Scientist: The target is a YolD-like protein, with sequence: MSTAIPKPPKKKGASKKGPRPCMDEFEQQEAAELIQLAVQDNTELVFTVYRKYKEPDIIQGKIVKLEQQMGRIVVSEDPNTIHKIQFMDILKIETPS

The starting antibody Fv, numbered sequentially along its heavy chain (HC) and light chain (LC), is: VH: QVQLQESGPGLVKPSETLSLTCTVSGFDIFFSTLHWVRQAPGKGLEWLGVILFLGTTNYNTPFTSRLTISVDTSKNQFSLKLSSVTAADTAVYYCARFFSYAFLHWGQGTLVTVSS VL: EIVLTQSPDFQSVTPKEKVTITCRASQSVGSYLHWYQQKPDQSPKLLIKHASTLQSGIPSRFSGSGSGTDFTLTINSLEAEDAATYYCQQSYSSPFTFGQGTKLEIK

Folding the sequences together gives this model.
Amino acid sequence: MSTAIPKPPKKKGASKKGPRPCMDEFEQQEAAELIQLAVQDNTELVFTVYRKYKEPDIIQGKIVKLEQQMGRIVVSEDPNTIHKIQFMDILKIETPS
Amino acid sequence: QVQLQESGPGLVKPSETLSLTCTVSGFDIFFSTLHWVRQAPGKGLEWLGVILFLGTTNYNTPFTSRLTISVDTSKNQFSLKLSSVTAADTAVYYCARFFSYAFLHWGQGTLVTVSS
Amino acid sequence: EIVLTQSPDFQSVTPKEKVTITCRASQSVGSYLHWYQQKPDQSPKLLIKHASTLQSGIPSRFSGSGSGTDFTLTINSLEAEDAATYYCQQSYSSPFTFGQGTKLEIK
């Protein structure tokens, strides 16, 4: 079902202004679409996650649940490795290559 | 099945606020990028604005002072308020789901007439 | 703001003929140009996304081509059900804009 769709240019850097990087308008739309598809199809995603004072974490796994009230997504890398990722810490979401 | 349905008063008096609701089913509204588009009778389509899943909004320039788009995830609804309306705001109003960089799903549309 | 200009505004066409509708952007939109069909009293329906990708469920007689500023929607062997107004739309940059529309009628 997926098609190779060129990414729009990062023209309106509507990223939230602040001391750390965040997703712009089109990155947020793309992330939301990827999450919806992965939940529907029970497939893996690759999350690039902001970490203060170090390089971002790269987490690959399946979405186990969406904890909206806590502002986070629960991702299972394997049965013994569960990540709780804050929405605001997500820098990029991709499908595995 | 994805469905979107607009609702609200069909008649609004000049200078008042137009208020519409889009009710969504078939997926969680929280991760949806939902837009409002309108079409004056006999005219083309005009993009009004969007609310993103993290809650930021982006409005078409003529509407920045009058338009508010919001979401209520507990009710699977997002809303449009347009203040200080005139006859020029008479249109069919659509909510639309943006997916793969295009408007994939549209509501049926609701006509709002601005008249004394 | 990117202005999309369609041509023609109106066309009356005999069934089974080939129809070509053009859309010209005031500046490059890459491939972020999409086509919609709107029948009377209905909401728009997505036909073609990203200039040339046929949306699922749309008949293969519809096709799109182009990139940058010049885009074409083609209907090979027009059918009576294709009587509608057709719009191009760009999602390259905010604000998103639509062409003025092309109305097709069947003779």
């Amino acid at each position: 079902m997926s098609t190779a769709i060129p990414k729009p240019p990062k023209k309106k850097g509507a990223s939230k202004k602040g001391p750390r990087p965040c997703m712009d308008e089109f990155e947020q739309q793309e992330a939301a679409e990827l999450i919806q598809l992965a939940v529907q199809d029970n497939t893996e995603l690759v999350f690039t996650v902001y970490r203060k004072y170090k390089e971002p974490d790269i987490i690959q796994g399946k979405i186990v649940k969406l904890e909206q009230q806590m502002g986070r997504i629960v991702v299972s890398e394997d049965p013994n490795t569960i990540h709780k990722i804050q929405f605001m810490d997500i820098l990029k979401i991709e499908t595995p290559s | 099945q994805v469905q979107l349905q607009e609702s609200g008063p069909g008649l609004v008096k000049p200078s008042e606020t137009l208020s519409l609701t889009c009710t969504v089913s078939g997926f969680d509204i929280f991760f949806s990028t939902l837009h409002w588009v309108r079409q004056a009778p006999g005219k083309g389509l005009e993009w009004l604005g969007v609310i993103l899943f993290l809650g930021t909004t982006n409005y078409n320039t003529p509407f920045t002072s009058r338009l508010t788009i919001s979401v209520d995830t507990s009710k699977n609804q997002f809303s449009l308020k347009l203040s200080s309306v005139t006859a020029a705001d008479t249109a069919v109003y659509y909510c639309a789901r943006f997916f793969s960089y295009a408007f994939l799903h549209w509501g049926q549309g609701t006509l709002v007439t601005v008249s004394s | 703001e990117i202005v999309l200009t369609q041509s023609p505004d109106f066309q009356s066409v005999t069934p089974k003929e080939k129809v070509t509708i053009t859309c010209r952007a005031s500046q490059s939109v890459g491939s972020y140009l999409h086509w919609y069909q709107q029948k009377p009293d209905q909401s728009p329906k997505l036909l073609i996304k990203h200039a040339s990708t046929l949306q699922s469920g749309i008949p293969s007689r519809f096709s799109g081509s182009g990139s940058g500023t010049d885009f074409t929607l083609t209907i090979n062997s027009l059918e009576a059900e294709d009587a509608a107004t057709y719009y191009c739309q760009q999602s390259y940059s905010s604000p998103f804009t639509f062409g003025q529309g092309t109305k097709l009628e069947i003779k």

All structures and binding changes here are computed predictions, not measurements.

Would HC F99N leave the antibody binding any differently from the starting design, our reference?

Colleague: Yes, it is predicted to bind more weakly, so the reference stays. HC Phe99, in CDR-H3, rests against the target's helical residues Glu33 and Leu37. With asparagine, the complex cannot be placed reliably, so the new contacts are unknown. Losing a broad nonpolar side chain is a plausible cause.

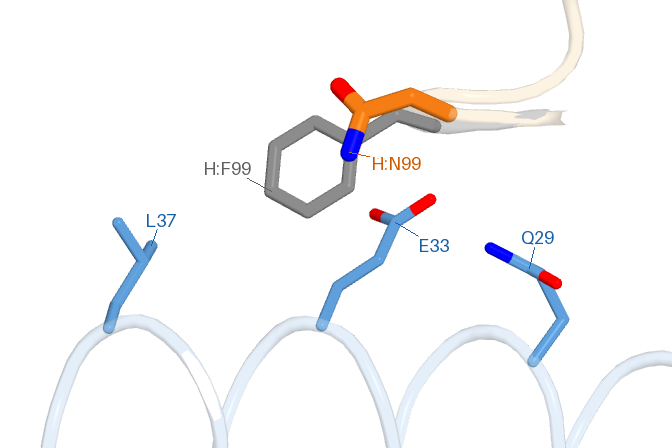
HC F99N, with the old side chain gray, the new one orange, and target Gln29, Glu33 and Leu37 blue. The close-ups each come from a single predicted structure, whose polar contacts are dashed; the text goes by what most predictions agree on, which may be fewer bonds.

Scientist: If we make LC Q27M, do we lose affinity?

Colleague: No, predicted affinity is about the same. Neither glutamine nor methionine at this CDR-L1 position keeps steady contact with the target, which probably explains the indifference. The reference is unchanged.

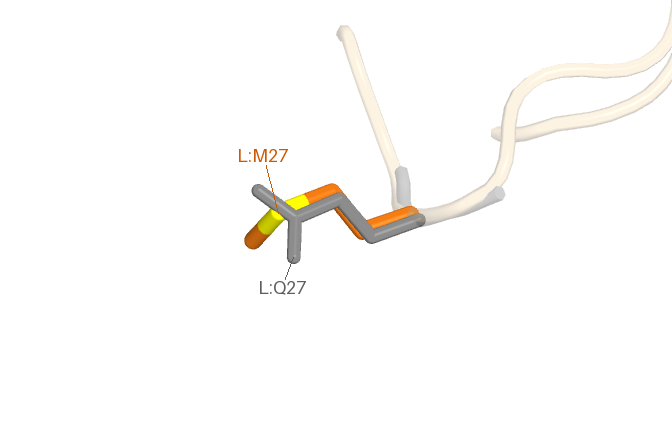
LC Q27M, with the old binder laid onto the new pose and no target residue close enough to draw.

Scientist: Is the HC Y101I design a stronger binder than the reference, or a weaker one?

Colleague: Neither; it is predicted to bind equivalently. HC Tyr101, in CDR-H3, lies against target Pro8 and hydrogen-bonds to target Glu30. Isoleucine has no hydroxyl for that bond and meets target Ile5 instead, a nonpolar contact that may compensate. Tyrosine stays.

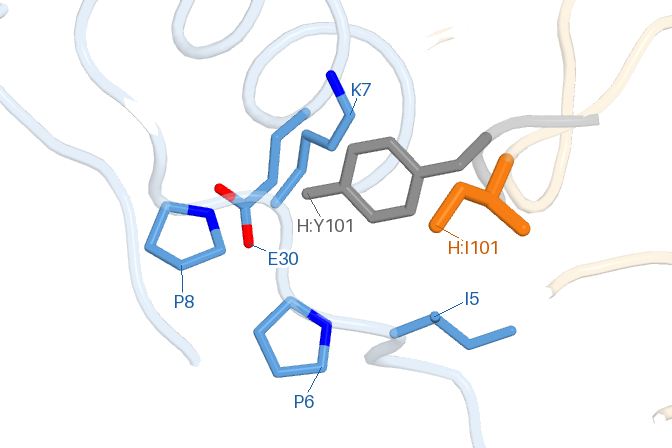
HC Y101I with target Ile5, Pro8 and Glu30.

Scientist: Describe the change in predicted affinity from HC F53P.

Colleague: Predicted affinity rises, and this becomes the reference. In CDR-H2, phenylalanine contacts target Gln28 and Ala32, whereas proline meets target Phe87 in a shifted pose. The backbones of HC Ile29 and Phe30 gain hydrogen bonds to target Gln68, and HC Asp28 reaches target Leu66, while LC Phe96 leaves target Phe26. The compact, rigid proline may let neighbouring CDR-H1 settle more closely on the target.

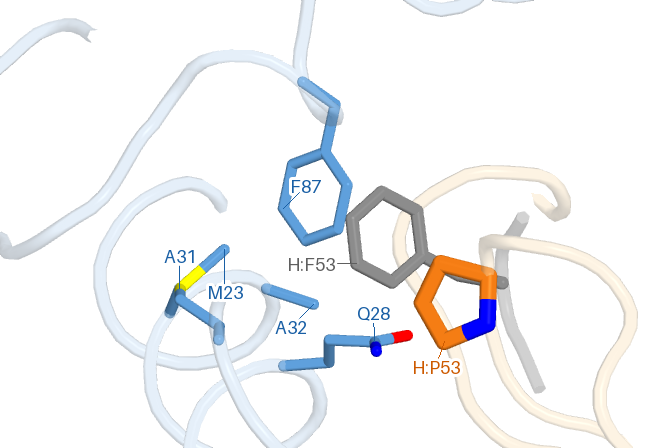
HC F53P with target Gln28, Ala32 and Phe87.

Scientist: What is the expected binding consequence of LC S94P?

Colleague: None. The CDR-L3 serine has no steady target partner, while proline sits against target Phe26. As the pose shifts, HC Tyr101 also reaches that residue and LC His50 meets target Ile5, but HC Phe31 loses target Arg72 and HC Thr56 loses target Glu25. Gains and losses may cancel, and the reference stands.

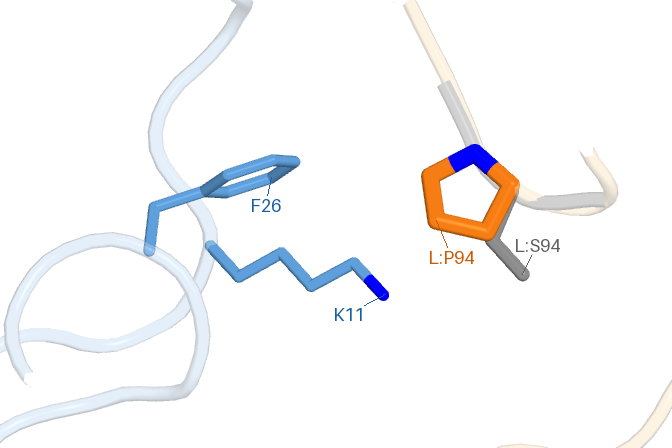
LC S94P with target Lys11 and Phe26, the old binder laid onto the new pose.

Scientist: Predict the consequence of HC S32D for target engagement.

Colleague: Weaker engagement is expected, so serine stays. Both residues only graze target Gln36 from CDR-H1, but the pose moves. Despite new contacts elsewhere, HC Arg97 loses its hydrogen bond to target Gln36, and HC Asp28 and Thr56 part from target Leu66 and Glu25, respectively. The added charge may act indirectly by unsettling its surroundings.

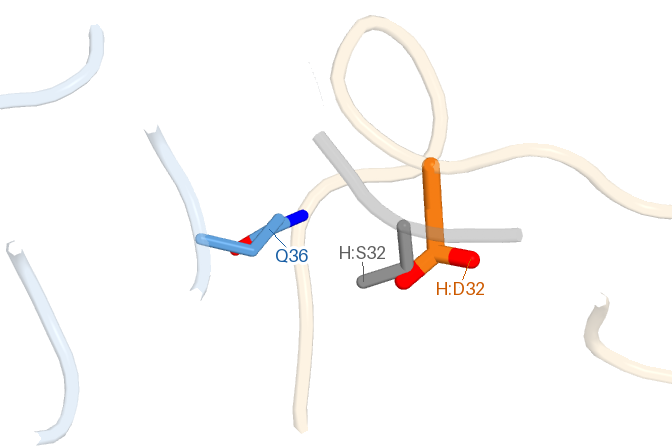
HC S32D with target Gln36.

Scientist: Would LC S91L make the antibody bind any differently from the reference?

Colleague: No, essentially no differently in the prediction. This CDR-L3 serine shares a backbone-to-backbone hydrogen bond with target Ala4, while leucine leans on target Pro6. That looks like an even trade of polar for nonpolar contact, and it is not carried forward.

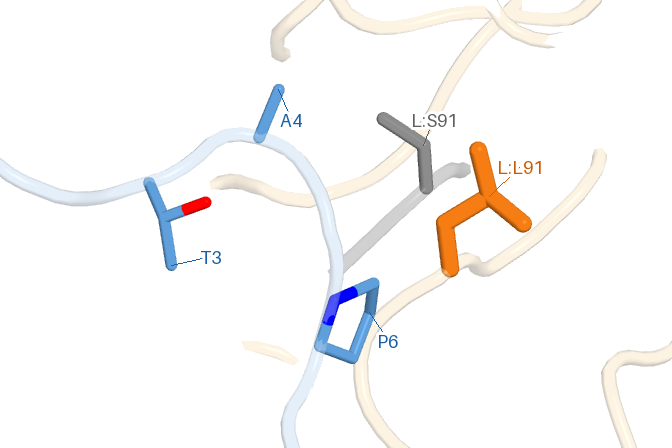
LC S91L with target Thr3, Ala4 and Pro6.

Scientist: Do we lose affinity with HC F98D?

Colleague: No, we are predicted to gain it, and this becomes the reference. The CDR-H3 phenylalanine rests on target Gln29, whereas aspartate hydrogen-bonds to it. HC Tyr101 also gains contact with target Phe26 and Gln29, while HC Phe31 loses target Arg72. A carboxylate is a good partner for a glutamine amide, and the gains apparently outweigh the like charge of nearby target Glu33.

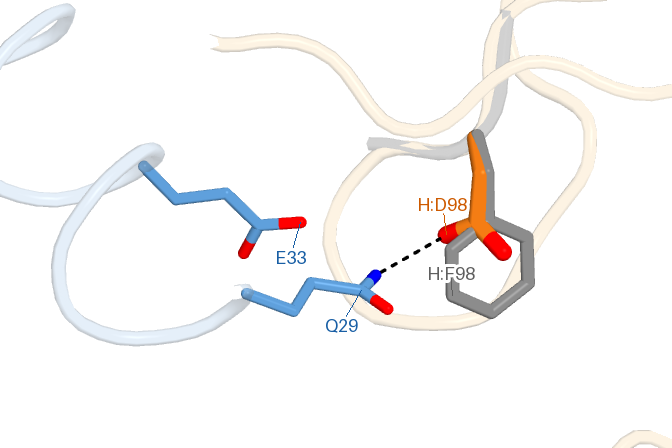
HC F98D with target Gln29 and Glu33, the old binder laid onto the new pose.

Scientist: Which better describes the HC D28A design, a stronger binder or a weaker one?

Colleague: A stronger predicted binder, and the new reference. In CDR-H1, aspartate lies against target Leu66 and Gln68. Alanine keeps the latter contact, and its backbone hydrogen-bonds to target Gln36, though HC Asn76 loses a hydrogen bond to target Gln68. A small, uncharged residue may fit this partly nonpolar patch more easily.

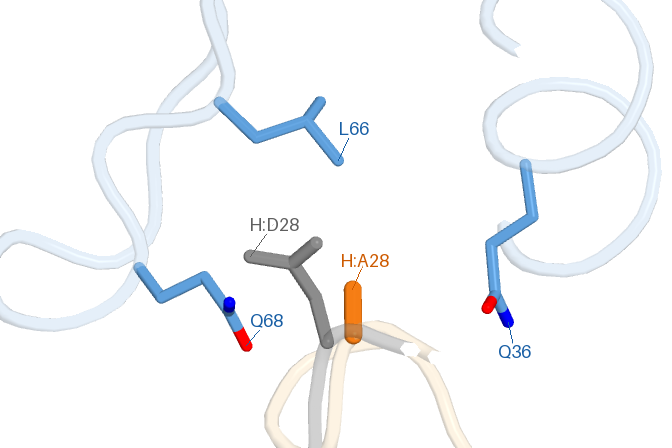
HC D28A with target Gln36, Leu66 and Gln68.

Scientist: How does predicted affinity change with LC Y32R?

Colleague: Predicted affinity holds steady, and tyrosine stays. In this reference the CDR-L1 tyrosine has no steady target contact, and arginine merely brushes target Ile5, so little seems to be lost or gained.

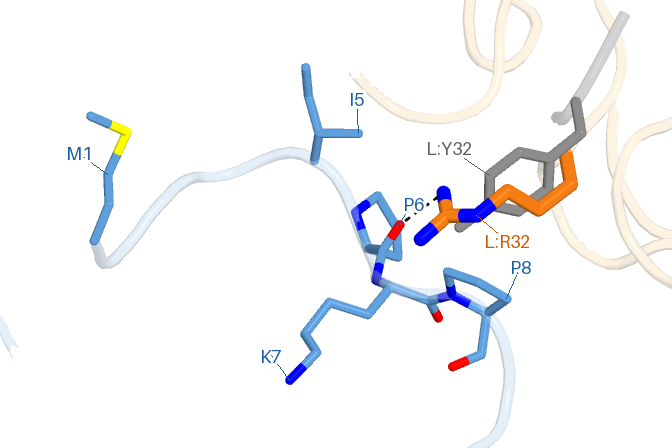
LC Y32R with target Ile5, Pro6, Lys7 and Pro8.

Scientist: Sum up the expected binding consequence of HC F99K.

Colleague: Decline, and a large one. Phenylalanine fits against target Glu33 and Leu37, while lysine only skims target Glu33 and Gln36. The pose shifts, taking HC Phe31 and Thr73 off target Gln68, although LC Tyr32 gains target Pro8. Offering the glutamate an opposite charge does not rescue the design. Together with the asparagine result, this suggests that this CDR-H3 site needs nonpolar bulk. The reference keeps phenylalanine.

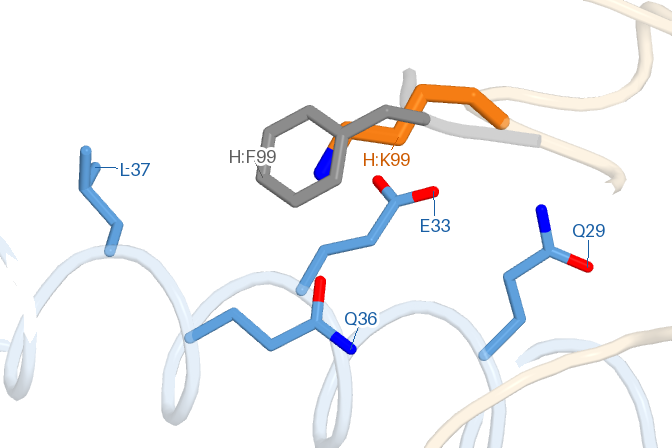
HC F99K with target Glu33, Gln36 and Leu37.

Scientist: What do you predict HC L52N does to target engagement?

Colleague: Probably nothing; modelled binding is about the same, so the reference stands. The CDR-H2 leucine lies against target Glu25, which asparagine scarcely reaches. In the shifted pose, HC Thr73 leaves target Gln68, but LC Tyr32 engages target Pro6 and Pro8, and LC His50 meets target Ile5, perhaps making up the difference.

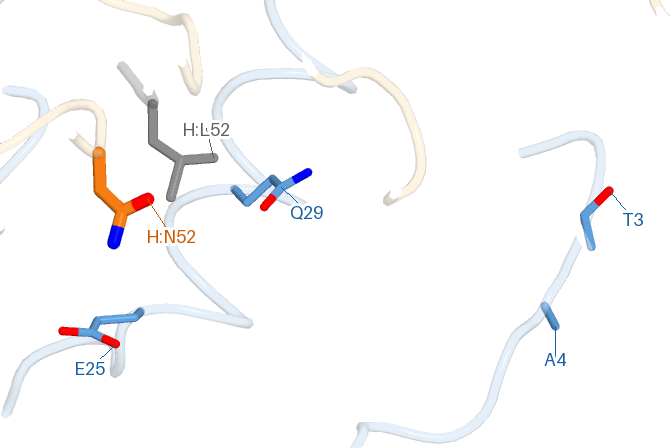
HC L52N with target Glu25 and Gln29.

Scientist: Would the HC L52H design bind any differently from the reference?

Colleague: Yes, it is predicted to bind more strongly, and it becomes the reference. Histidine sits against target Glu25 as leucine does, so that contact alone does not explain the gain. The pose shifts: HC Thr33 gains a hydrogen bond to target Gln29 and HC Pro53 meets target Gln28, while HC Tyr101 leaves target Phe26. A polar ring may preserve the packing that asparagine gives up while seating its neighbours better.

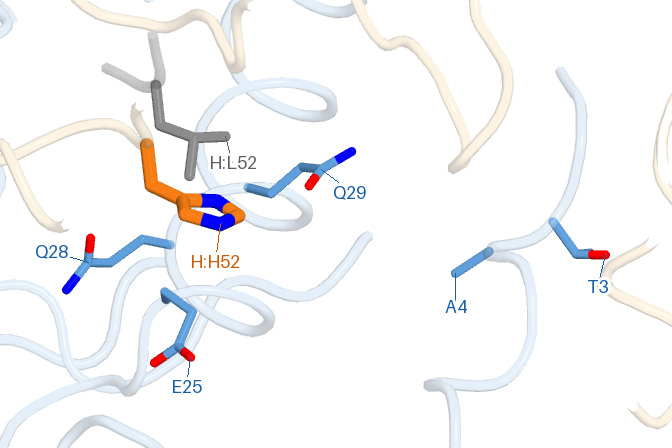
HC L52H with target Glu25, Gln28 and Gln29.

Scientist: If we make HC S32I, does affinity suffer?

Colleague: No, predicted affinity is kept. Serine's faint contact with target Gln36 disappears with isoleucine, and contacts around CDR-H1 are redistributed. HC Phe27 gains target Gln36 and Leu66, HC Ala28 trades its hydrogen bond to target Gln36 for contact with target Leu66, and HC Phe31 loses packing against target Gln36 and Gln68. These changes seem to balance, and serine stays.

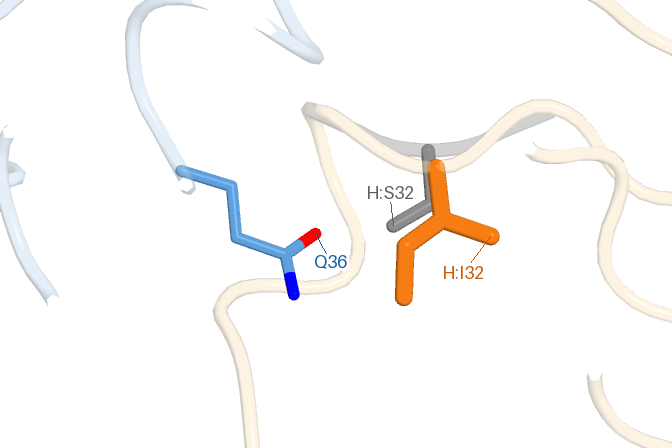
HC S32I with target Gln36.

Scientist: Is the LC Y32F design stronger or weaker than the reference?

Colleague: Neither; predicted binding is equivalent. In the present reference, this CDR-L1 tyrosine lies along target Ile5 to Pro8 and hydrogen-bonds to the backbone of target Pro6 and Lys7. Phenylalanine loses those bonds but still covers target Pro6 to Pro8, while HC Ser100 picks up target Ile5. The hydroxyl appears dispensable, but the replacement is not carried forward.

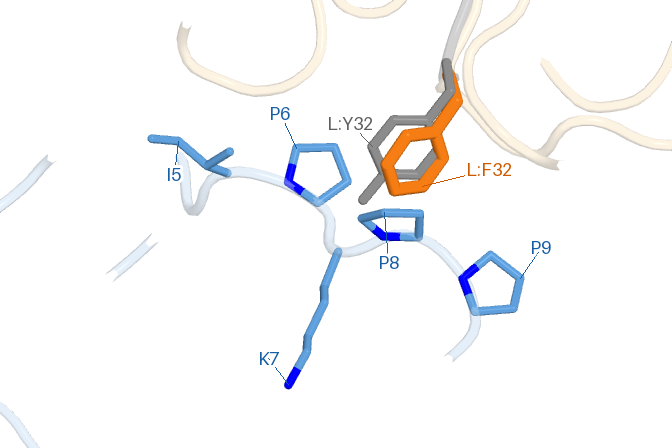
LC Y32F with target Ile5, Pro6, Lys7 and Pro8.

Scientist: Which design is best overall?

Colleague: The one combining HC F53P, F98D, D28A and L52H. It is predicted to bind far better than the start, with a confidently modelled interface.

Its sequence is: VH: QVQLQESGPGLVKPSETLSLTCTVSGFAIFFSTLHWVRQAPGKGLEWLGVIHPLGTTNYNTPFTSRLTISVDTSKNQFSLKLSSVTAADTAVYYCARDFSYAFLHWGQGTLVTVSS VL: EIVLTQSPDFQSVTPKEKVTITCRASQSVGSYLHWYQQKPDQSPKLLIKHASTLQSGIPSRFSGSGSGTDFTLTINSLEAEDAATYYCQQSYSSPFTFGQGTKLEIK

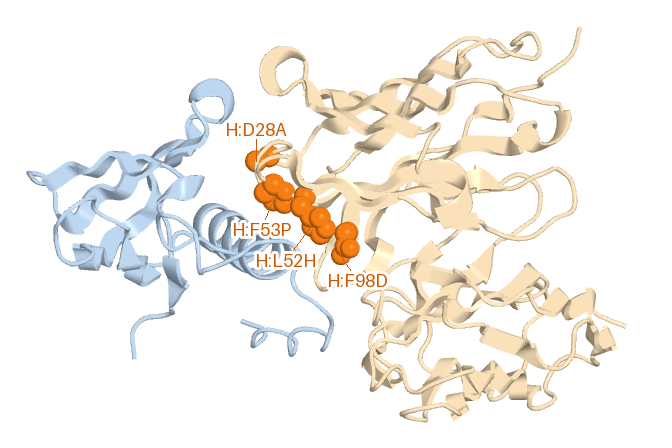
The whole final complex, with the target pale blue, the binder pale orange and side chains that differ from the start as orange spheres.

Scientist: What does this target want from a binder?

Colleague: The predictions favor an interface carried mainly by the HC. Keep nonpolar bulk at HC Phe99, against target Glu33 and Leu37. HC Phe30, Phe31 and Leu54 gather around target Phe87, though no replacement tests them. Nearby, the predictions favor compact residues, HC Pro53 and Ala28, with the CDR-H1 backbone hydrogen-bonding to target Gln36 and Gln68. They also favor a hydrogen-bond acceptor, HC Asp98, facing target Gln29, and a polar ring, HC His52, against target Glu25.

Avoid asparagine or lysine at HC position 99 and aspartate at HC position 32. HC position 101 and the LC sites tolerate the replacements tried, but none of those improves predicted binding, so a new contact is best judged alongside what it displaces.